Side-chain replacements in a nanobody against a diatom SCP2 domain-containing protein

The target was an SCP2 domain-containing protein from Bacillariophyta: MSSTSEVFAAMSEAVAGNGGKSLQRKFKQGKVVFTINGDNVYSLDLSSPTDCKVAEGDIFDGKADLQVLCTEEVMGKMINKEIQPQQAFMKGMLKIKGKMNLAMKLTAVLAATRKKLPTSKL

The starting nanobody, numbered sequentially along its chain, was: QLQLVESGGGLVQPGGSLRLSCEASGFTISDDVNYWYRQAPGKQRELVAFINSPDEKLYADSVKGRFTISRDNAKNTVYLQMNSLRPEDTAIYYCVTTKFRRYGHRDYWGKGTPVTVSS

Modelled complex:
């Protein structure tokens, strides 16, 4: 299983350059905050026209379009396609605050992130 | 301290109605995200209803049109109105509140209230 820091480093690579532009087309408002294991917070910003990024902490000061909570284990399972985000949500393994249509697009972000992880971490 | 207490469960005949209540103590539920989950014997826990705001509610397909989630901030309480009950609605129903905090988050789970729909 990839650690939380490895997952978000891979996500940062996934949204760099053309990867970010592809993901932006799927998200009209792309400010996302992930909270892993209750206290490990990362921001994903797909709203910039030129620079999509991942950063530690909540860079939106509580004003993200989507907030997502899960454990490191659940994040790993979603990355590895062991469970779909929609299934995790229905089972209570994934908690969400924000617009549900944005939440349904998490699959695209996770798929892009998976492509940046070494096979030995999958 | 900080807890959620469900009430309103019980035995009811098919076609009947129950109203579940979930009262928060030790914290205020306004602006929080609230869920109702249920778990039948031998089955996995499943989402029943979700409320983020009065305009943002979601229901499992199996309960759409029969169940209504609502929130009364003055009473610090979340409700689940269950109408047209069926035997397959038999389960323990859990109230969950998720508080998203700048420094992290916390899930609060009630202990559950049993609902039995049976002749």
């Amino acid at each position: 299983m990839s650690s939380t820091s490895e997952v978000f480093a891979a996500m940062s690579e996934a949204v760099a350059g053309n990867g970010g532009k592809s993901l932006q087309r799927k998200f009209k408002q792309g400010k996302v905050v992930f909270t892993i294991n209750g206290d490990n917070v990362y921001s994903l910003d797909l709203s910039s026209p030129t620079d999509c990024k991942v950063a530690e902490g909540d860079i939106f000061d509580g004003k993200a379009d989507l907030q997502v909570l899960c454990t490191e284990e659940v994040m790993g399972k979603m990355i590895n396609k062991e469970i779909q985000p929609q299934q995790a949500f229905m089972k209570g393994m994934l908690k969400i605050k924000g617009k549900m249509n944005l939440a349904m697009k998490l699959t695209a972000v996770l798929a892009a992130t998976r492509k940046k992880l070494p096979t030995s971490k999958l | 301290q900080l807890q959620l207490v469900e009430s309103g469960g019980g035995l009811v005949q098919p076609g009947g109605s129950l109203r579940l209540s979930c009262e928060a103590s030790g914290f205020t539920i306004s602006d929080d995200v609230n869920y109702w989950y249920r778990q039948a014997p031998g089955k996995q826990r499943e989402l029943v209803a979700f409320i983020n705001s009065p305009d943002e509610k979601l229901y499992a397909d199996s309960v759409k049109g029969r169940f209504t989630i609502s929130r009364d901030n003055a009473k610090n309480t979340v409700y689940l109105q269950m109408n047209s009950l069926r035997p397959e609605d038999t389960a323990i129903y859990y109230c969950v509140t998720t508080k998203f905090r700048r420094y992290g988050h916390r899930d609060y789970w009630g202990k559950g209230t049993p609902v039995t729909v049976s002749s």

All structures and effects on binding were a prediction model's estimates, presumably reasonable but never measured.

The first mutant carried T98L in CDR3, where threonine grazed the target's Leu69 and Lys95. Computed binding was essentially unchanged, and the starting design remained the template. Leucine packed against both residues, but binder Phe100 lost contact with target Ile96, perhaps cancelling the gain.

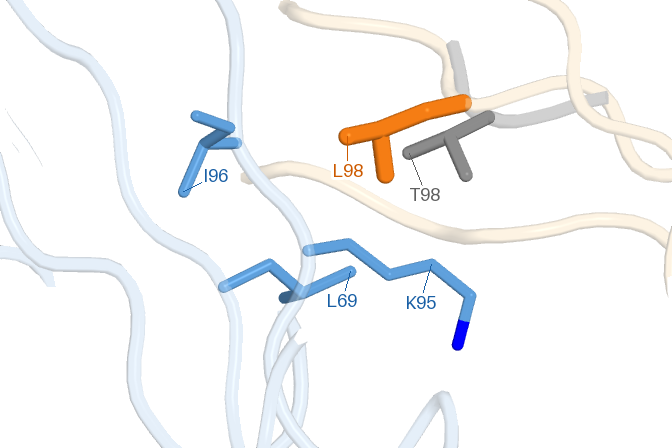
T98L beside target Leu69, Lys95 and Ile96, with the old side chain gray, the new one orange and target residues blue. In every panel, a dashed line is a polar contact in that particular model; the text follows the consensus of the predictions, so the two can differ.

The next mutant combined L58F, G104I and D107S. Leu58 in CDR2 had rested on target Phe89 and Met100; in CDR3, Gly104 had skirted target Thr35, Gly38 and Asp39, and Asp107 had formed a salt bridge with target Lys95. Computed binding went down. The mutant could not be placed reliably, so the loss of the acidic group was only one possible cause.

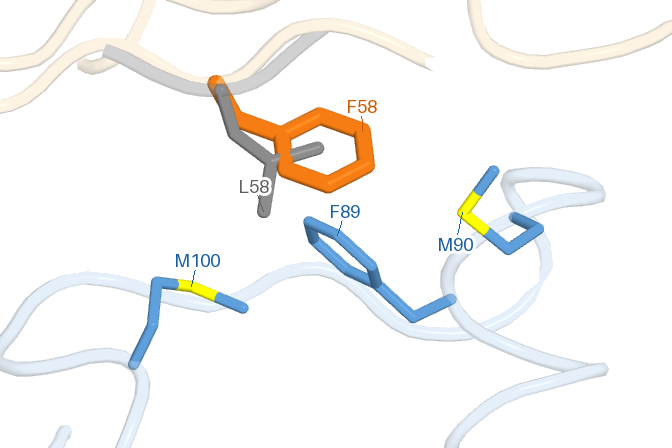
L58F, overlaid on the template's pose, near target Phe89, Met90 and Met100.

Y35R, F50V and Y103R replaced one aromatic residue in each CDR. Tyr35 had lain against target Lys95 and hydrogen-bonded to the Ile96 backbone, Phe50 had covered target Phe89 and Met100, and Tyr103 had brushed target Gly38 and Asp39. By the model, this mutant was less likely to bind. Its pose was uncertain, though an arginine near Lys95 may have been repelled.

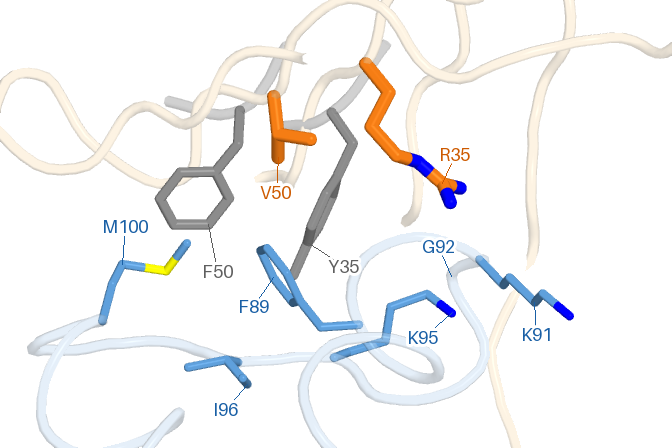
Y35R and F50V with target Phe89, Lys95, Ile96 and Met100.

F50D, E56G and Y103T altered two of the same rings, along with Glu56 in CDR2, which had hydrogen-bonded to the backbone of target Met100. Computed binding held steady, and the template was kept. Asp50 only grazed target Phe89, Gly56 had no stable partner, and Thr103 stayed peripheral. The contacts did not explain why these losses were tolerated.

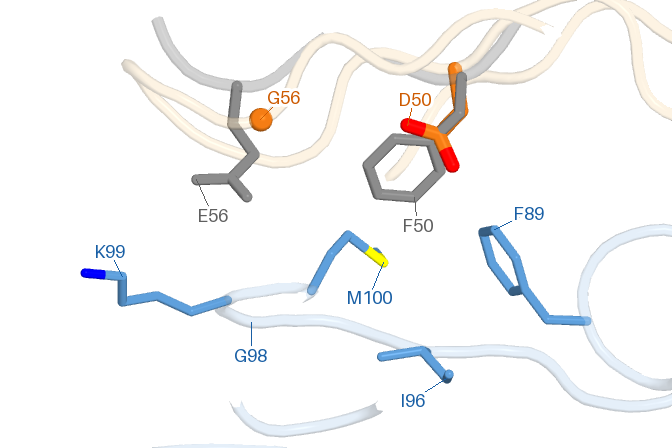
F50D and E56G with target Phe89, Lys99 and Met100.

F100R replaced a CDR3 ring that lay among target Gln67, Leu69, Lys95, Ile96 and Lys97. Computed binding fell. No dependable pose emerged, but a flexible, charged side chain probably suited neither the hydrophobic part of these strands nor their two lysines.

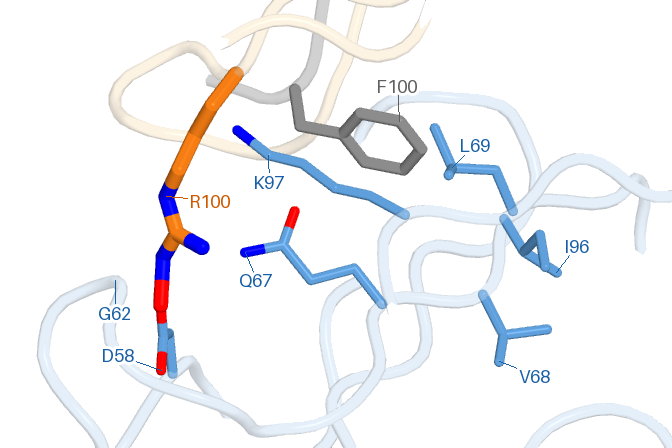
F100R among target Gln67, Leu69, Ile96 and Lys97.

H105Y changed a CDR3 histidine that touched target Gly38 and Leu69 and shared a backbone hydrogen bond with Gly38. Computed binding went up, and this mutant became the template. Tyr105 packed against target Leu69 and Lys95, while binder Arg102 gained a salt bridge to target Asp58 and binder Tyr103 reached target Val41. The larger ring may have reseated the loop, outweighing the lost contacts of binder Tyr35 with target Lys95 and Ile96, and of binder Tyr37 with target Gly92.

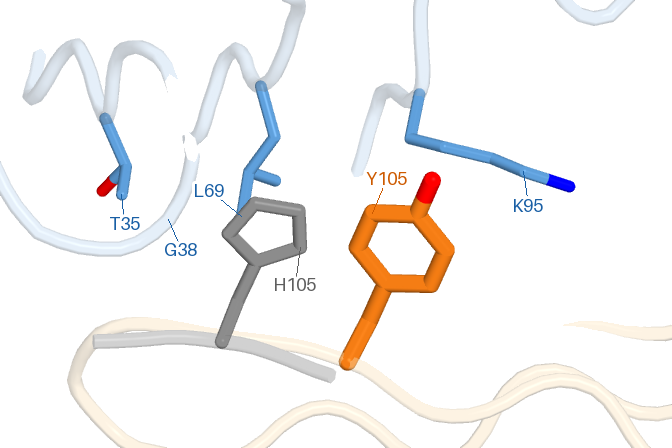
H105Y with target Gly38, Leu69 and Lys95.

Y103W enlarged the CDR3 ring that now rested on target Val41 and Asp58. The model found binding about as likely as before, so tyrosine stayed. Tryptophan kept only the Val41 contact, suggesting that extra bulk had little to offer.

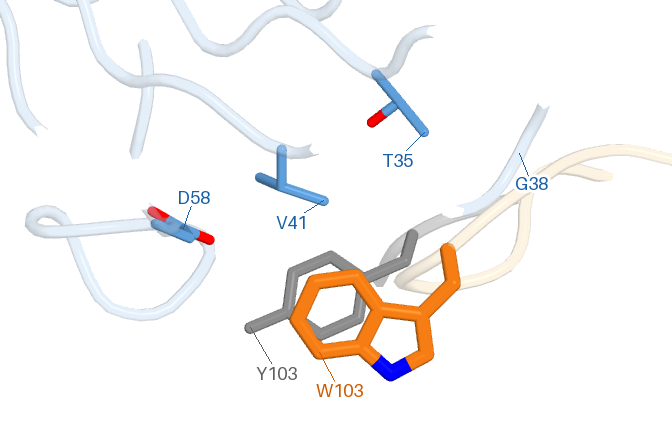
Y103W near target Val41 and Asp58.

In CDR1, V33L lengthened a valine that lightly touched target Ile96. Computed binding hardly moved, and the replacement was dropped. Leucine made the same marginal contact, apparently burying little more surface.

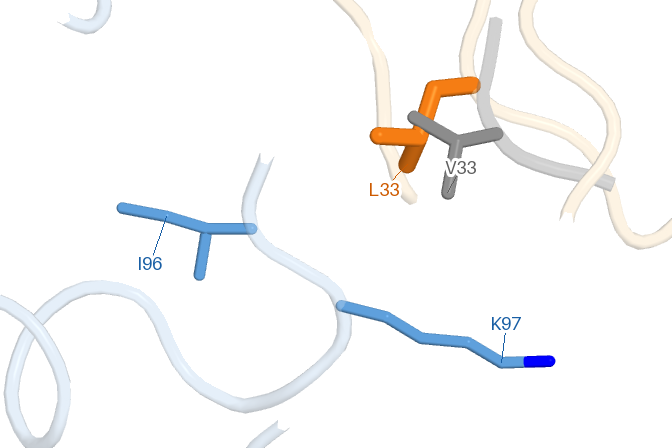
V33L beside target Ile96 and Lys97.

Y35R, F100N and D107S came together. In the template, Tyr35 lay against target Phe89, Phe100 covered target Leu69 and Lys95 through Lys97, and Asp107 paired with target Lys95. Computed binding dropped sharply. The complex could not be modelled with confidence; losing both nonpolar packing and a complementary charge was a plausible cause, though no replacement was isolated.

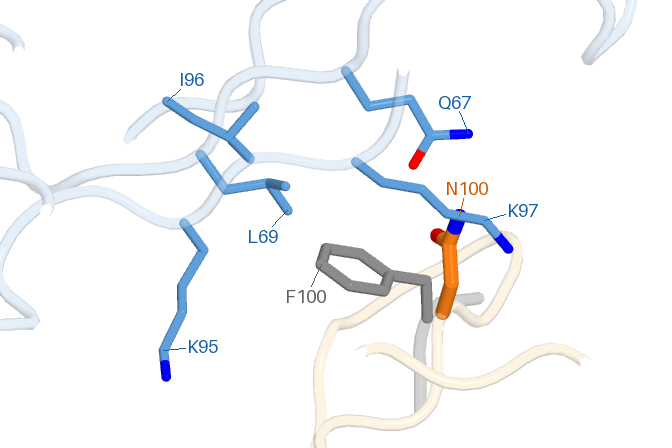
F100N, overlaid on the template's pose, with target Leu69, Lys95, Ile96 and Lys97.

E56D shortened the CDR2 acid that touched target Met100 and hydrogen-bonded to its backbone. The mutant was more likely to bind, by the model, and became the template. Asp56 kept both interactions and also packed against target Lys99, although binder Phe100 lost contact with target Lys95. The shorter side chain may have held its carboxylate in place at less cost in flexibility.

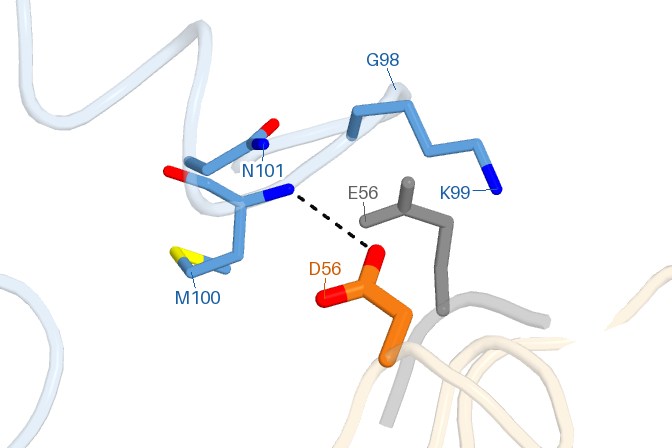
E56D with target Gly98, Lys99 and Met100.

F100L put an aliphatic side chain where the CDR3 ring met target Leu69, Ile96 and Lys97. A large fall in computed binding followed. No reliable pose was found. Taken with F100R, this suggested that the site needed a broad, flat ring and that hydrophobicity alone was insufficient.

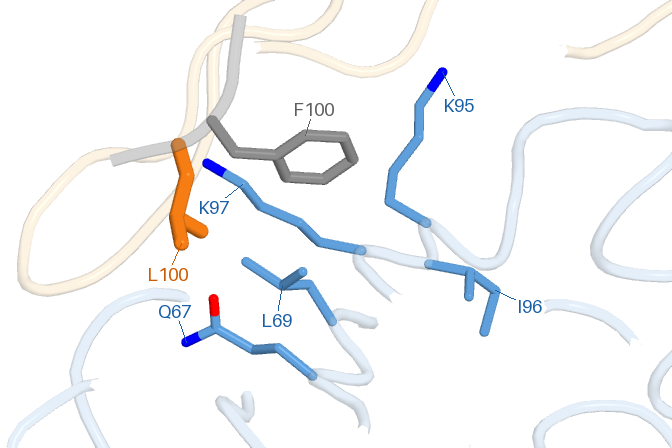
F100L among target Leu69, Lys95, Ile96 and Lys97.

V33N introduced an amide where the CDR1 valine grazed target Ile96. Computed binding rose, and the replacement joined the template. Asn33 hydrogen-bonded to the Ile96 backbone, binder Phe100 regained target Lys95, and binder Tyr35 left target Phe89. This strand apparently offered a polar partner that neither valine nor leucine could use.

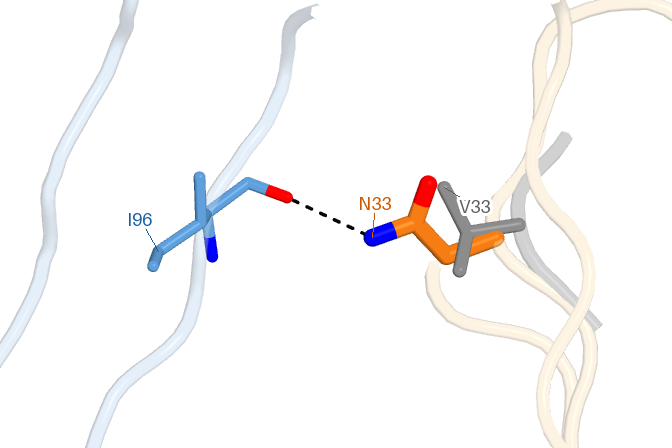
V33N beside target Ile96.

Another mutant combined P54Q, R102Y and Y105N. Pro54 in CDR2 had touched target Lys99, Arg102 had formed salt bridges with target Asp58 and Asp61, and Tyr105 had covered target Leu69 and Lys95. The model made binding far less likely. Gln54 still met Lys99, which gained a salt bridge to binder Asp56, but Tyr102 had no lasting contact and Asn105 kept only Lys95. Either CDR3 loss, or both, could have been responsible.

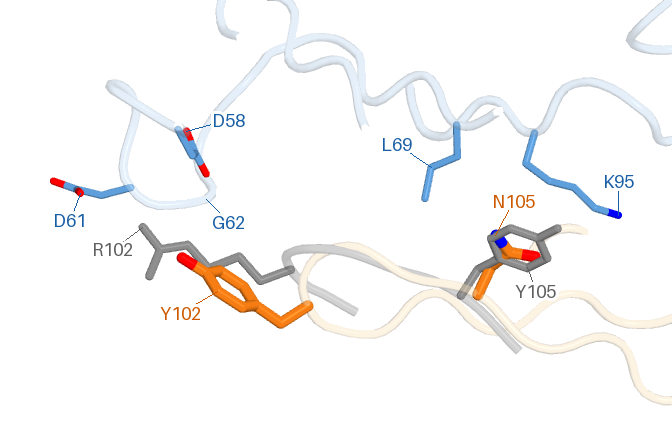
R102Y and Y105N with target Asp58, Asp61, Leu69 and Lys95.

D56S removed the CDR2 carboxylate at the backbone of target Met100. Computed binding declined. Serine made only glancing contact with Met100, and binder Thr98 lost a hydrogen bond to target Lys95. Since replacing glutamate with glycine had been tolerated in an earlier combination, the benefit at this position seemed particular to aspartate.

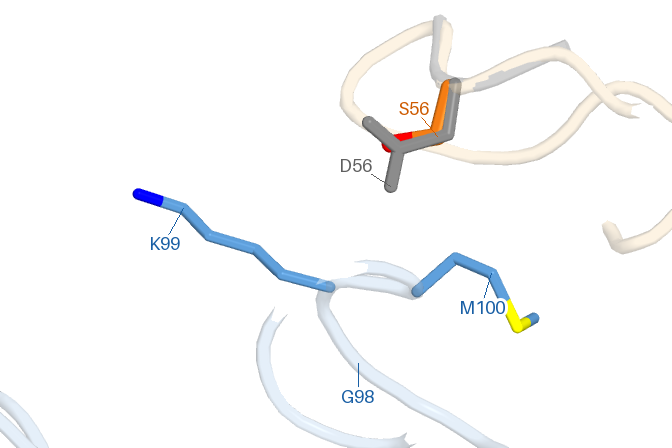
D56S with target Gly98, Lys99 and Met100.

R101S trimmed a CDR3 arginine that scarcely reached target Gln67. Computed binding stayed level, and the template was unchanged. Ser101 hydrogen-bonded to Gln67 through its own backbone, and the side chain seemed to matter little.

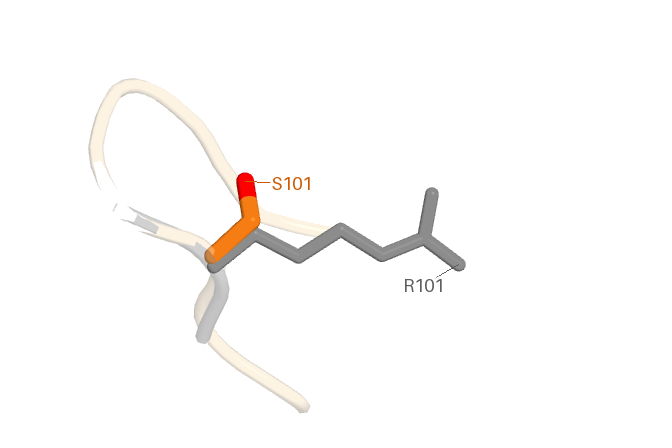
R101S, with no target residue near enough to be drawn.

R101S was then combined with P54L and R102K, altering the proline against target Lys99 and the arginine paired with target Asp58 and Asp61. Again computed binding was about the same, and the template stood. Leu54 packed against target Gly98 and Lys99, and Ser101 brushed target Gln67. Lys102 bonded to Gln67 through its backbone but formed no salt bridges, a loss that the added packing may have offset.

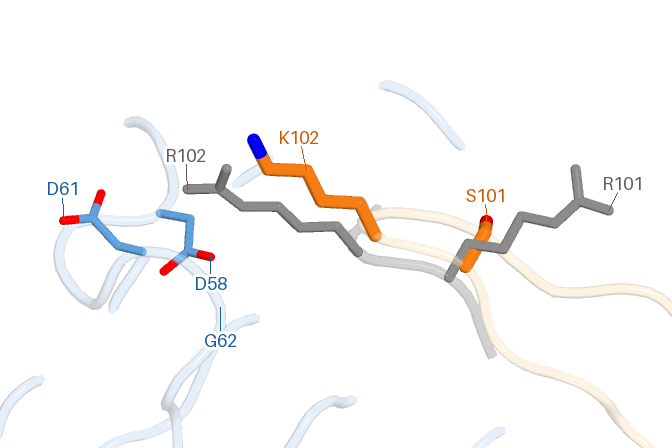
R102K and R101S near target Asp58, Asp61 and Gly62.

P54L and R102K were also tried with G104S, at a CDR3 glycine that grazed target Leu69. Computed binding increased, making this mutant the template. Leu54 again covered target Gly98 and Lys99, while Lys102 and Ser104 made only faint contacts. New hydrogen bonds linked binder Tyr37 to the backbone of target Met90, and binder Tyr103 to target Asp58. The advantage over the preceding mutant lay in gaining Ser104, keeping Arg101, or both, perhaps through an effect on loop shape.

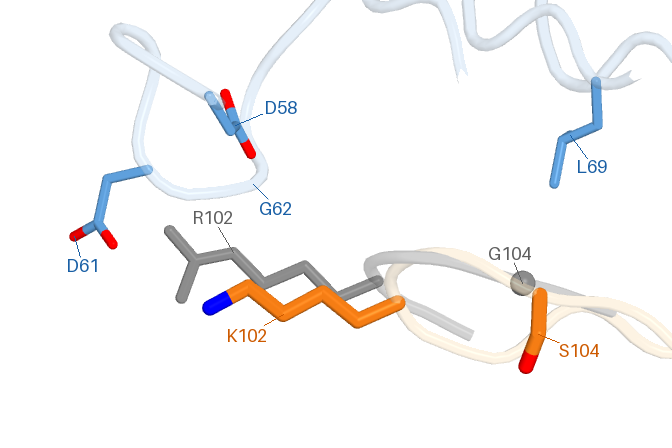
R102K and G104S with target Asp58, Asp61, Gly62 and Leu69.

L54V, Y105W and D107E resized the leucine on target Gly98 and Lys99, the tyrosine on target Leu69 and Lys95, and the aspartate paired with Lys95. Computed binding went down. Trp105 and Glu107 kept their partners, but Val54 scarcely reached Lys99, and binder Tyr37, Thr98 and Tyr103 lost their hydrogen bonds to the target. Together, the changes in size probably disturbed the surrounding fit.

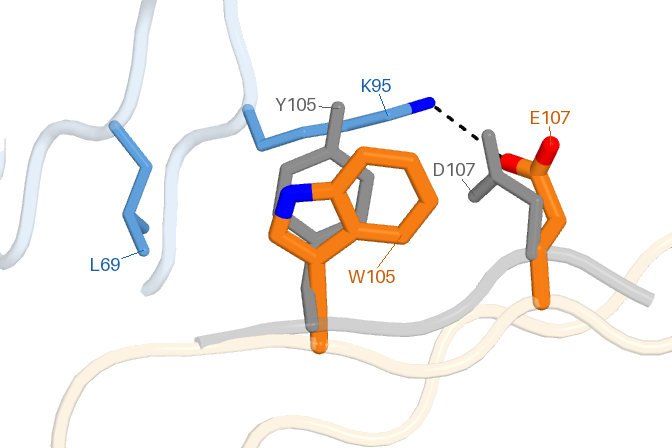
Y105W and D107E beside target Leu69 and Lys95.

The best design, predicted to be far more likely to bind than the starting nanobody, carried V33N, P54L, E56D, R102K, G104S and H105Y: QLQLVESGGGLVQPGGSLRLSCEASGFTISDDNNYWYRQAPGKQRELVAFINSLDDKLYADSVKGRFTISRDNAKNTVYLQMNSLRPEDTAIYYCVTTKFRKYSYRDYWGKGTPVTVSS

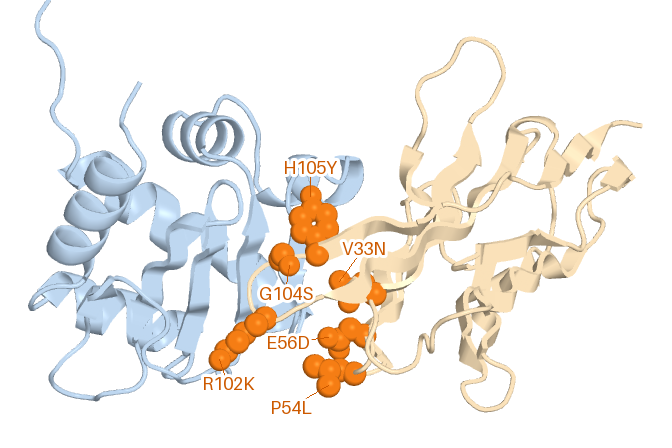
The final complex, with the target pale blue, the binder pale orange and side chains differing from the start as orange spheres.

Overall, the predictions favored aromatic packing over the target strands bearing Leu69 and Lys95 through Lys97, supplied by binder Phe100 and Tyr105, with binder Thr98 and Asp107 engaging Lys95. They also favored short polar side chains that reached the target's backbone: Asn33 at target Ile96, and Asp56 at target Met100, where it also paired with target Lys99. Single replacements supported the choices at binder positions 33, 56, 100 and 105, whereas Leu54, Lys102 and Ser104 were supported only as a set. Binder Leu47, Phe50 and Leu58 covered the helical patch around target Phe89 and Met90, although Phe50 was dispensable in one combination.

The predictions argued against arginine or leucine at binder position 100 and serine at 56. Less certainly, because the evidence came from combinations, they disfavored arginine at 35, replacing Asp107, and giving up the basic residue at 102 together with the ring at 105. Added hydrophobic bulk at binder positions 33, 98 and 103 brought no computed gain.